A phenylalanine on one of the target's strands lay at the centre of the binding site, near a tyrosine and several charged side chains. The target was a DUF4232 domain-containing protein from Saccharopolyspora, possibly a single domain of it, and the binder was a helical minibinder of 67 residues.

Target sequence: MTAKFRRIIVTTAVASATGLSALTAGSAVANPSDAPCTSDDINVTVTKDLAEPGEFEAFLIKYTAANPTTKCTLQGPPLKVGLYSESGPVPGVVVESDDSPGEPVIVEGSLFGISRISQRTTNPPNPVIPASVEFELPGVPDGQGAHEVAAWPAGEPIKGSAPYATPITQSAAD

Starting design: SLAERYRSSPELRDLLRALARGEEDRLDDYLEAVEALPGITEAEYRTYFLSYVYILRHFLRRDARDR

Co-folded model of the target and the binder:
């Protein structure tokens, strides 16, 4: 059982890429997994993650379909992540995005993406509380709807000078 | 619930603590224990554990490099 979920992930990514290439003749308009998600396609929310057993804290970012017709792909981490208070950037914090290529994530209906901004719980809290997070969606050229702004969970400090942003991964609503 | 199944596993808690202390060779054991949780679905794994794997690997490797 060690690799059952990891094999499923790899197989799904390869099959999706292969299937897209094989169907290019006359069907390019109808292939939903070809298009990267833009900010108009998705809603982004951030909540404090309550599932961690005390070694790490995390803020869960969800990337959900904004419209019933949304069908698009995310791959990679949120980029150029910035935390902001009402008076400007939260000082002394540089969010480190993962540098792996990630896996394709489909946003459509009950399918959505997640990522986490995380740090060890023992790091000192920043005295400046973030009000919002801003970042660029992966895979979208500058100026083509890559920019996202989301409310930060009220009253939650960010700990440490270099929190980590995971790649976006596939999830689904029950 | 998943949280109840996770919290009821002393093995998972011990493995996570070992990983947090820097015992990176226990990562495969942790993944096996998570995948062995009774009734765990692929959606639960992806939602709650896969991104935690990224978190664990990142911080373990960063802490090792910075020493």
């Amino acid at each position: 059982m060690t690799a059952k979920f990891r094999r499923i992930i790899v197989t799904t990514a390869v099959a999706s890429a292969t299937g897209l290439s094989a169907l290019t003749a006359g069907s390019a308009v109808a292939n939903p997994s070809d298009a990267p998600c833009t900010s108009d396609d998705i809603n982004v929310t951030v909540t404090k993650d309550l599932a961690e057993p005390g070694e790490f804290e995390a803020f869960l970012i969800k990337y959900t379909a904004a419209n019933p017709t949304t069908k698009c792909t995310l791959q990679g981490p949120p980029l150029k992540v910035g935390l902001y208070s009402e008076s400007g950037p939260v000082p002394g914090v540089v969010v480190e995005s993962d540098d792996s290529p990630g896996e394709p994530v489909i946003v459509e209906g009950s399918l959505f993406g997640i990522s986490r901004i995380s740090q060890r719980t023992t790091n000192p809290p920043n005295p400046v509380i973030p009000a919002s997070v801003e970042f660029e969606l992966p895979g979208v050229p500058d100026g083509q709807g890559a920019h996202e702004v989301a409310a930060w969970p009220a009253g939650e400090p960010i700990k440490g000078s270099a929190p980590y942003a995971t790649p976006i991964t596939q999830s689904a609503a029950d | 619930s998943l949280a109840e199944r996770y919290r009821s596993s002393p093995e998972l808690r011990d493995l996570l603590r070992a990983l947090a202390r820097g015992e990176e060779d226990r990562l495969d054991d942790y993944l096996e224990a998570v995948e062995a949780l009774p009734g765990i679905t692929e959606a639960e794994y992806r939602t709650y554990f896969l991104s935690y794997v990224y978190i664990l690997r990142h911080f373990l490797r960063r802490d090792a490099r910075d020493r």

All structures and binding outcomes here were computational estimates, and none was measured. Each round edited the template, meaning the best design so far. Edited residues always belong to the binder, and the residues they contact belong to the target.

## Round 1

Leucine 16 to methionine was paired with glutamate 42 to threonine. Leu16, in helix 2, had rested on target Pro53, and Glu42, in helix 4, on target Phe5. Predicted binding was essentially unchanged, and the template stayed. Thr42 still met Phe5, while the longer Met16 also reached target Glu55 and Phe56, with no evident net benefit.

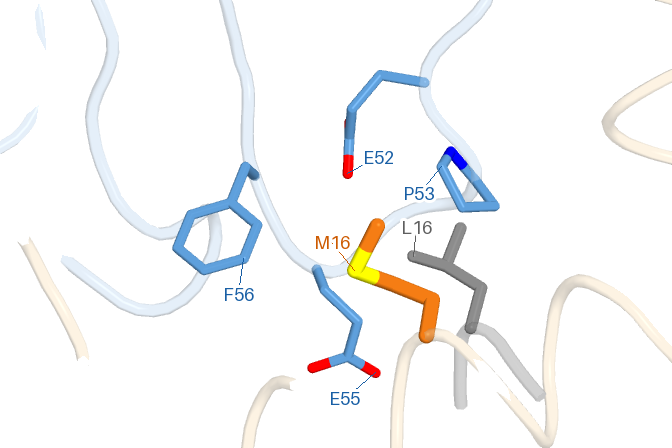
Leucine 16 to methionine, with the old side chain gray, the new one orange, and target Glu52, Pro53, Glu55 and Phe56 blue. Here and below, any dashes link polar atoms that lie close in one sampled model; a bond that most other predictions lack is treated as absent in the text.

## Round 2

The edits were leucine 16 to valine, at the Pro53 contact, and threonine 41 to glutamate, in a loop that grazed target Phe5. The design ranked level with the template and was set aside. The binder shifted, and neither new residue held a steady contact, suggesting that Leu16's packing on Pro53 was dispensable.

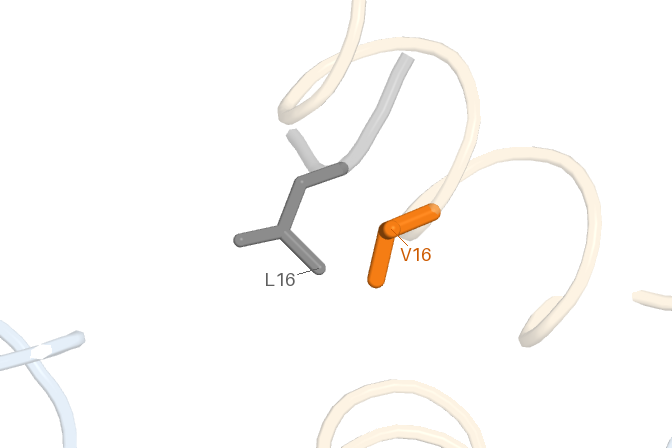
Leucine 16 to valine, with the old binder overlaid on the new pose and no target residue close enough to draw.

## Round 3

This round changed glutamate 32 to histidine and arginine 62 to threonine. Glu32, in helix 3, had no stable partner. Arg62, in helix 4, had formed a salt bridge with target Glu96 and a hydrogen bond to the backbone of Ala162. The pair was predicted to impair binding and was dropped. Neither replacement engaged the target. The likelier cause was Thr62, which is short and uncharged and made neither of arginine's bonds.

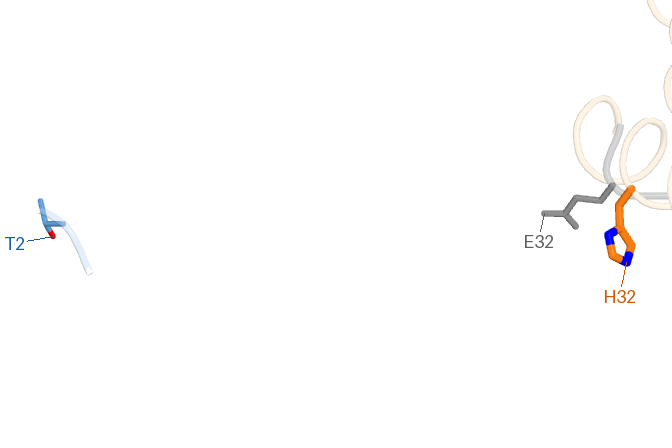
Glutamate 32 to histidine, shown with target Thr2.

## Round 4

Glutamate 35 to glutamine came with alanine 43 to threonine. Glu35, in helix 3, had lain against target Lys4 and Phe5, and Ala43, in helix 4, had brushed Ser171. The ranking hardly moved, so the template stood. In a shifted pose, Thr43 hydrogen-bonded to the backbone of target Ala172, while Gln35 and binder Glu42 and Tyr45 left Phe5. The target's N-terminal loop may have contributed little.

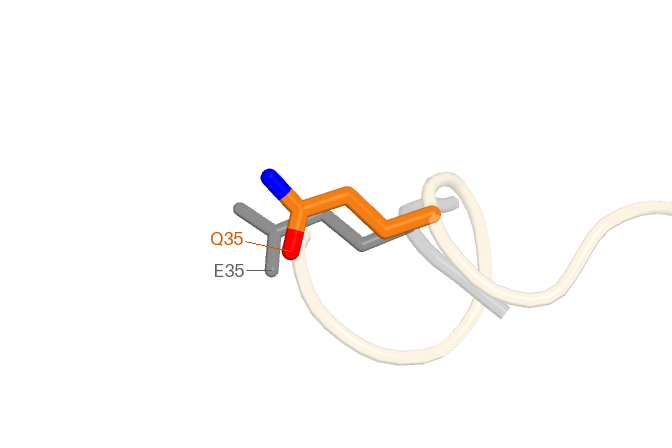
Glutamate 35 to glutamine, with the old binder superposed on the new pose and no target residue within drawing range.

## Round 5

Helix 4 took two edits, isoleucine 55 to valine and histidine 58 to valine. Ile55 had nestled among target Phe56, Arg116, Ser118, Tyr164 and Thr166, and His58 had leaned on Tyr164. The result was expected to be a weaker binder and was not kept. Val58 touched Tyr164 and target Asp98, but Val55 retained only Arg116 and Ser118. Valine probably underfilled the space between the target's aromatic rings, though either edit could have contributed.

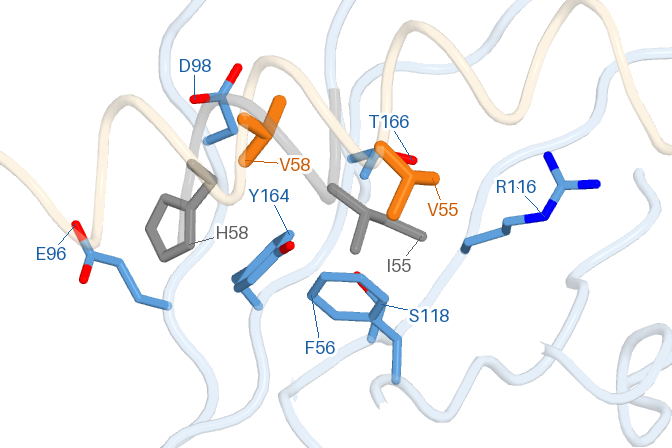
Isoleucine 55 to valine and histidine 58 to valine, among target Phe56, Asp98, Arg116, Ser118, Tyr164 and Thr166.

## Round 6

Glutamate 35 to arginine altered the Lys4 and Phe5 contact, and serine 51 to glycine altered a helix 4 residue that had hydrogen-bonded to target Arg116 and touched Thr166. Predicted binding held about steady, leaving the template in place. Arg35 found no lasting partner, and Gly51 only skimmed Arg116 and Thr166. The serine hydroxyl therefore seemed optional.

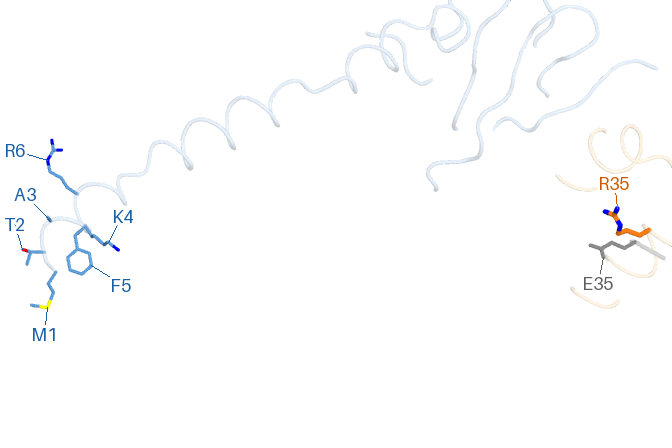
Glutamate 35 to arginine, beside the target stretch from Met1 to Arg6.

## Round 7

Tyrosine 6 to isoleucine, in helix 1, was combined with glutamate 35 to leucine. The old residues had touched target Pro53 and the Lys4 and Phe5 pair, respectively. The design ranked alongside the template without replacing it. Ile6 still covered Pro53, apparently without needing a ring. The pose moved, and Leu35 made no steady contact, again suggesting that position 35 mattered little.

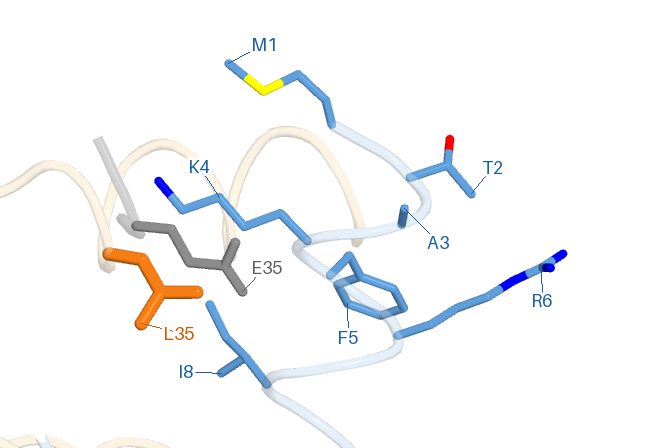
Glutamate 35 to leucine, near target Met1 through Arg6 and Ile8.

## Round 8

The next edits were histidine 58 to phenylalanine and phenylalanine 59 to valine. His58 had contacted target Tyr164, while Phe59, also in helix 4, had packed against Phe56, Ser118, Gln119 and Tyr164. Predicted binding was weaker, and both edits were discarded. Phe58 added contacts with target Glu96 and Asp98, but Val59 no longer reached Ser118 or Gln119. Losing the ring at 59 plausibly loosened the fit, although a nonpolar ring beside two acids may also have been unfavorable.

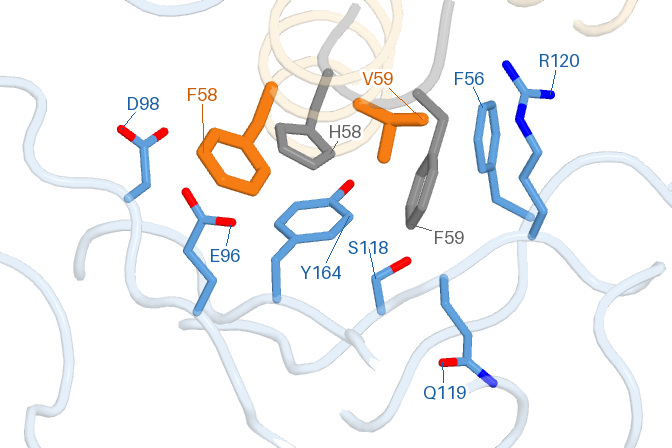
Histidine 58 to phenylalanine and phenylalanine 59 to valine, with target Phe56, Glu96, Asp98, Ser118, Gln119 and Tyr164.

## Round 9

Aspartate 28 to lysine, in helix 3, accompanied arginine 46 to isoleucine, in helix 4. Asp28 had been marginally in contact with target Arg6, and Arg46 with Ile114, Thr169 and Gln170. No clear change in binding was predicted, and the template remained. Lys28 had no partner, while Ile46 settled against target Ile9 and Ser171. The shifted binder seemed merely to trade one set of peripheral contacts for another.

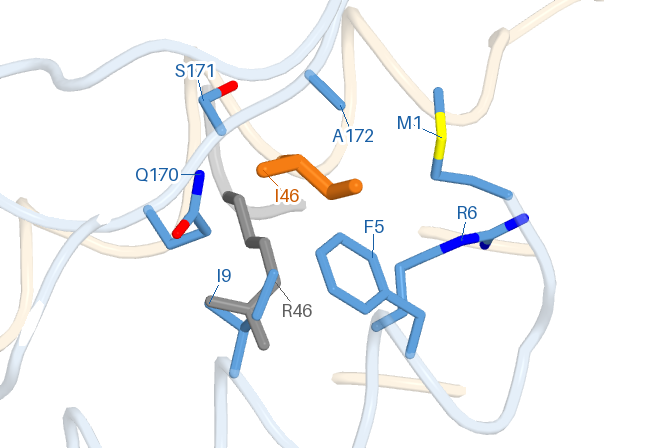
Arginine 46 to isoleucine, with target Phe5, Arg6, Ile9, Gln170, Ser171 and Ala172.

## Round 10

This round made the edits glutamate 35 to aspartate, beside target Lys4 and Phe5, and isoleucine 55 to lysine, between target Phe56 and Tyr164. The design ranked far lower and was rejected. No reliable binding geometry emerged, so its contacts could not be read. Because position 35 had tolerated three other residues, suspicion fell on Lys55, which would put a positive charge into a partly aromatic hollow next to target Arg116.

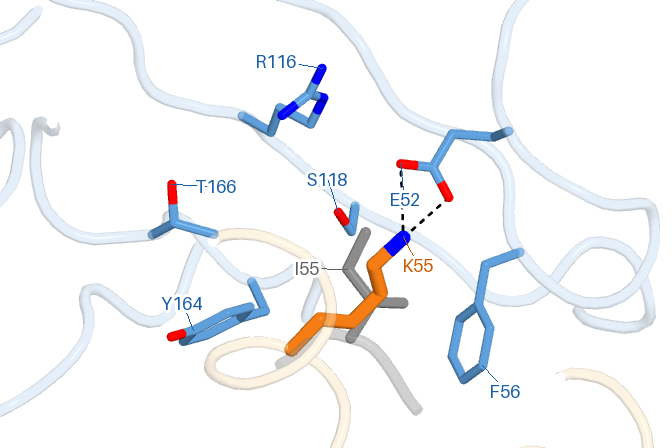
Isoleucine 55 to lysine, with target Glu52, Phe56, Arg116, Ser118, Tyr164 and Thr166.

## Round 11

Aspartate 28 to glutamine was tried with tyrosine 45 to methionine. Asp28 had grazed target Arg6, and Tyr45, in helix 4, had rested on Phe5. The variant was expected to bind about as well as the template, which was retained. The pose changed, with Gln28 lightly touching target Arg6 and Val10. Met45 stayed on Phe5, so a flexible nonpolar chain could apparently stand in for the ring.

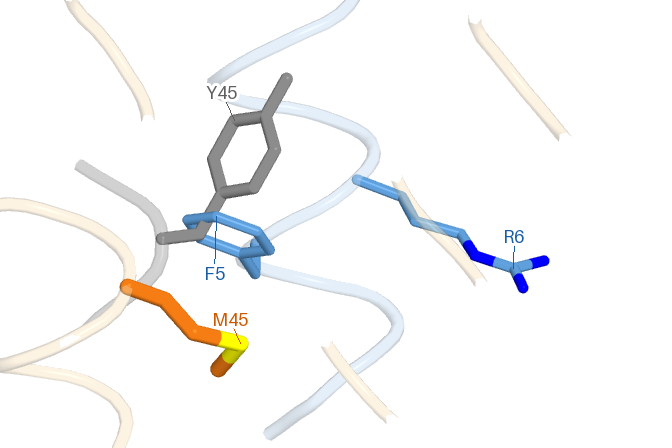
Tyrosine 45 to methionine, next to target Phe5 and Arg6.

## Round 12

The edits were alanine 36 to glycine, at a helix 3 position without steady contacts, and arginine 46 to methionine, at the fringe of target Ile114, Thr169 and Gln170. The ranking was about the same, and neither edit went forward. Gly36 remained unengaged, and Met46 lay on target Ser171 and Ala172 as the binder moved. As with isoleucine, extra packing at 46 brought no apparent gain.

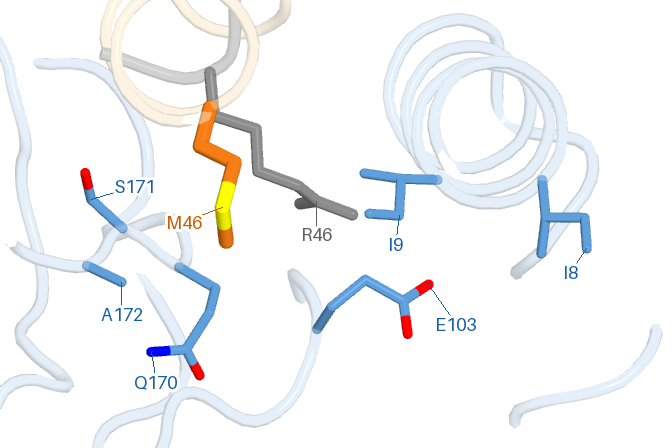
Arginine 46 to methionine, with target Ile8, Ile9, Glu103, Gln170, Ser171 and Ala172.

## Round 13

Tyrosine 6 to arginine was joined by alanine 43 to arginine. Tyr6 had covered target Pro53, and Ala43 had just reached Ser171. Predicted binding was comparable, so the template did not change. Arg6 of the binder hydrogen-bonded to the backbone of target Glu52, and Arg43 formed a salt bridge with Asp174. Such exposed polar bonds compete with water, and any gain may have been offset by the lost Pro53 packing.

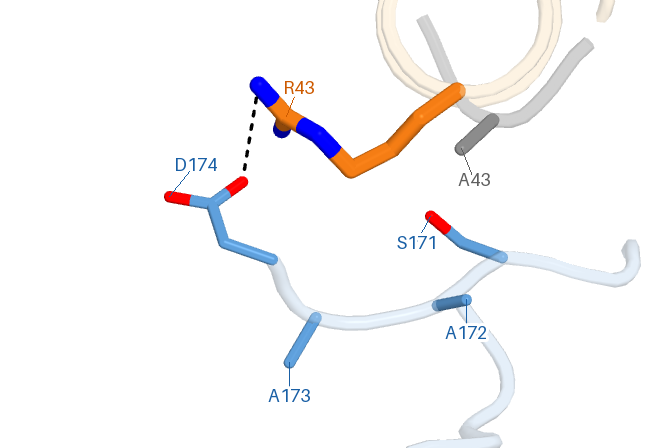
Alanine 43 to arginine, alongside target Ser171 through Asp174.

## Round 14

Leucine 2 to glutamine, in helix 1, came with aspartate 63 to glutamate, in helix 4. Leu2 had no steady contact, and Asp63 had formed a salt bridge with target Arg120. The design ranked higher and became the template. Glu63 kept the bridge and also packed against Arg120, so its extra methylene may have allowed a better fit. Gln2 stayed off the target, though a benefit from making that position polar could not be excluded.

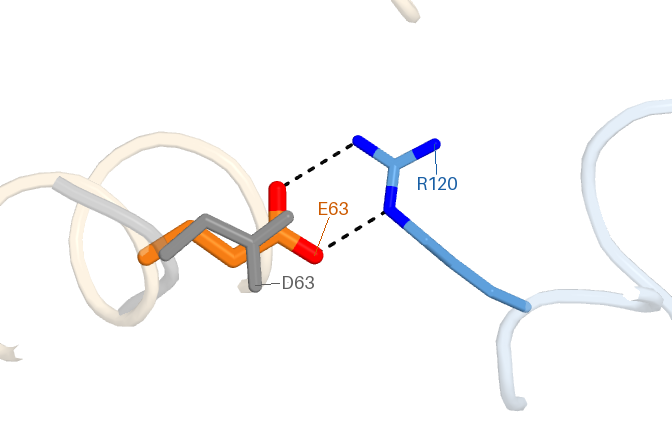
Aspartate 63 to glutamate, facing target Arg120.

## Round 15

The new template received glutamate 42 to alanine and phenylalanine 59 to tyrosine. Glu42 had touched target Phe5, and Phe59 had sat among Phe56, Ser118, Gln119 and Tyr164. Predicted binding was much weaker, and the pair was abandoned. Ala42 lost its contact. Tyr59 hydrogen-bonded to the Ser118 backbone and packed on Phe56 and Arg120, but left Gln119 and Tyr164. The binder shifted, breaking the hydrogen bonds from its Thr47 to target Arg116 and Ser171. Since the Glu42 contact had been lost harmlessly before, the added hydroxyl was the likelier cause, perhaps by displacing helix 4.

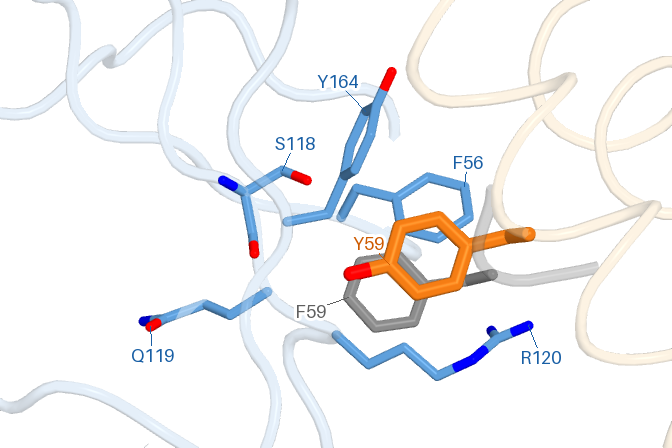
Phenylalanine 59 to tyrosine, among target Phe56, Ser118, Gln119, Arg120 and Tyr164.

## Round 16

Glutamate 24 to leucine, in helix 3, was paired with alanine 43 to arginine. Glu24 had no stable partner, and Ala43 had skirted target Ser171, Ala172 and Asp174. These edits were predicted to improve binding, and both entered the template. Leu24 made no steady contact. Arg43 stretched along target Phe112, Ala172 and Ala173 and formed a salt bridge with Asp174, while binder Thr47 and Tyr48 gained contact with target Leu60. The broader packing may have helped, but Arg43 had brought no gain with different company in round 13, so it could not take sole credit.

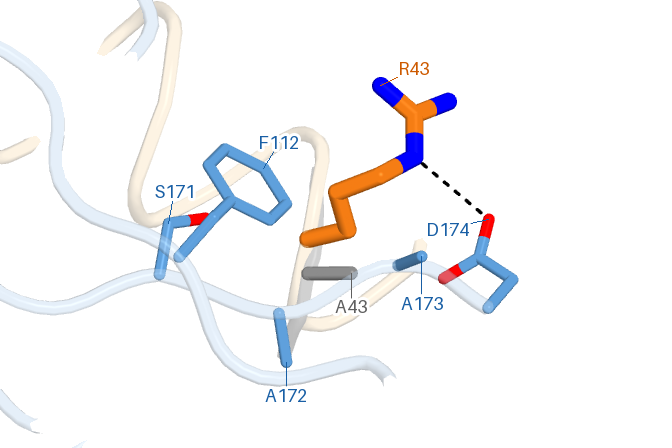
Alanine 43 to arginine, with target Phe112 and Ser171 through Asp174.

## Round 17

Leucine 16 to phenylalanine was combined with threonine 47 to aspartate. Leu16 had rested on target Pro53. Thr47, in helix 4, had packed on Leu60 and Ile114 and hydrogen-bonded to Ser171 and, through backbone, to Arg116. The design was expected to be a stronger binder and became the template. Phe16 spanned Pro53 and Phe56, and binder Ala20 and Tyr52 also closed onto Phe56. Asp47 kept the hydrogen bonds and Ile114 but lost Leu60, while binder Arg43 lost its salt bridge. A rigid ring may have enclosed Phe56 better than methionine had, or the new acid may have suited nearby Arg116. The two effects were not separated.

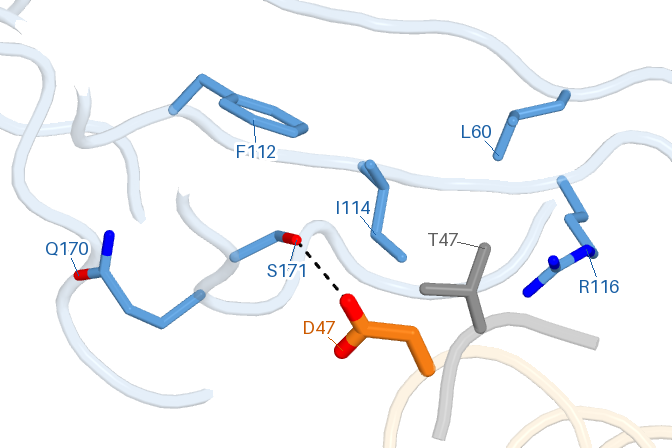
Threonine 47 to aspartate, with target Leu60, Phe112, Ile114, Arg116, Gln170 and Ser171.

## What the predictions favored

The round 17 design was the best overall, ranking far higher than the start, with a confidently predicted interface. It carried Gln2, Phe16, Leu24, Arg43, Asp47 and Glu63.

Final design: SQAERYRSSPELRDLFRALARGELDRLDDYLEAVEALPGITEREYRDYFLSYVYILRHFLRREARDR

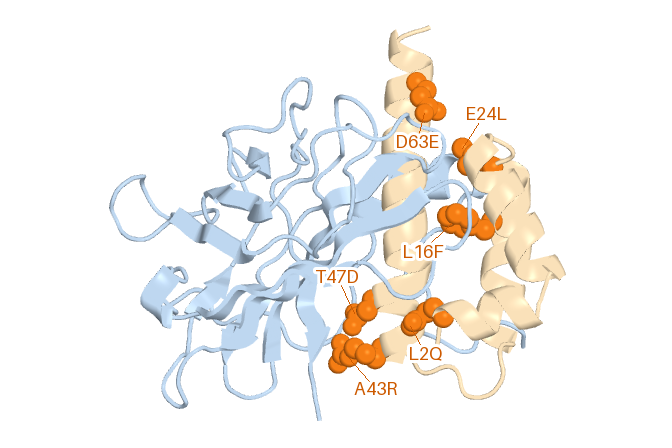
The final complex, with the target pale blue, the binder pale orange and the side chains that differ from the start as orange spheres.

Because edits came in pairs, each positional preference remained an inference. The predictions favored a binder whose helix 4 laid Ile55 and Phe59 against target Phe56 and Ser118, with binder Phe16, Tyr52 and Leu56 also surrounding Phe56, and His58 on target Tyr164. Around that core, they favored long, charge-matched side chains: arginine at 62 for target Glu96 and glutamate at 63 for target Arg120. At the helix's other end, the best design had Asp47 hydrogen-bonded to target Arg116 and Ser171, and Arg43 against Ala172.

Binder positions 6, 28, 35, 45 and 46 were permissive, and contacts with the target's N-terminal loop came and went with little consequence. The changes to avoid, according to the predictions, were a smaller or positively charged residue at 55, a smaller or hydroxyl-bearing one at 59, and a short, neutral one at 62. Both designs that replaced His58 also ranked lower, so it was safest left alone.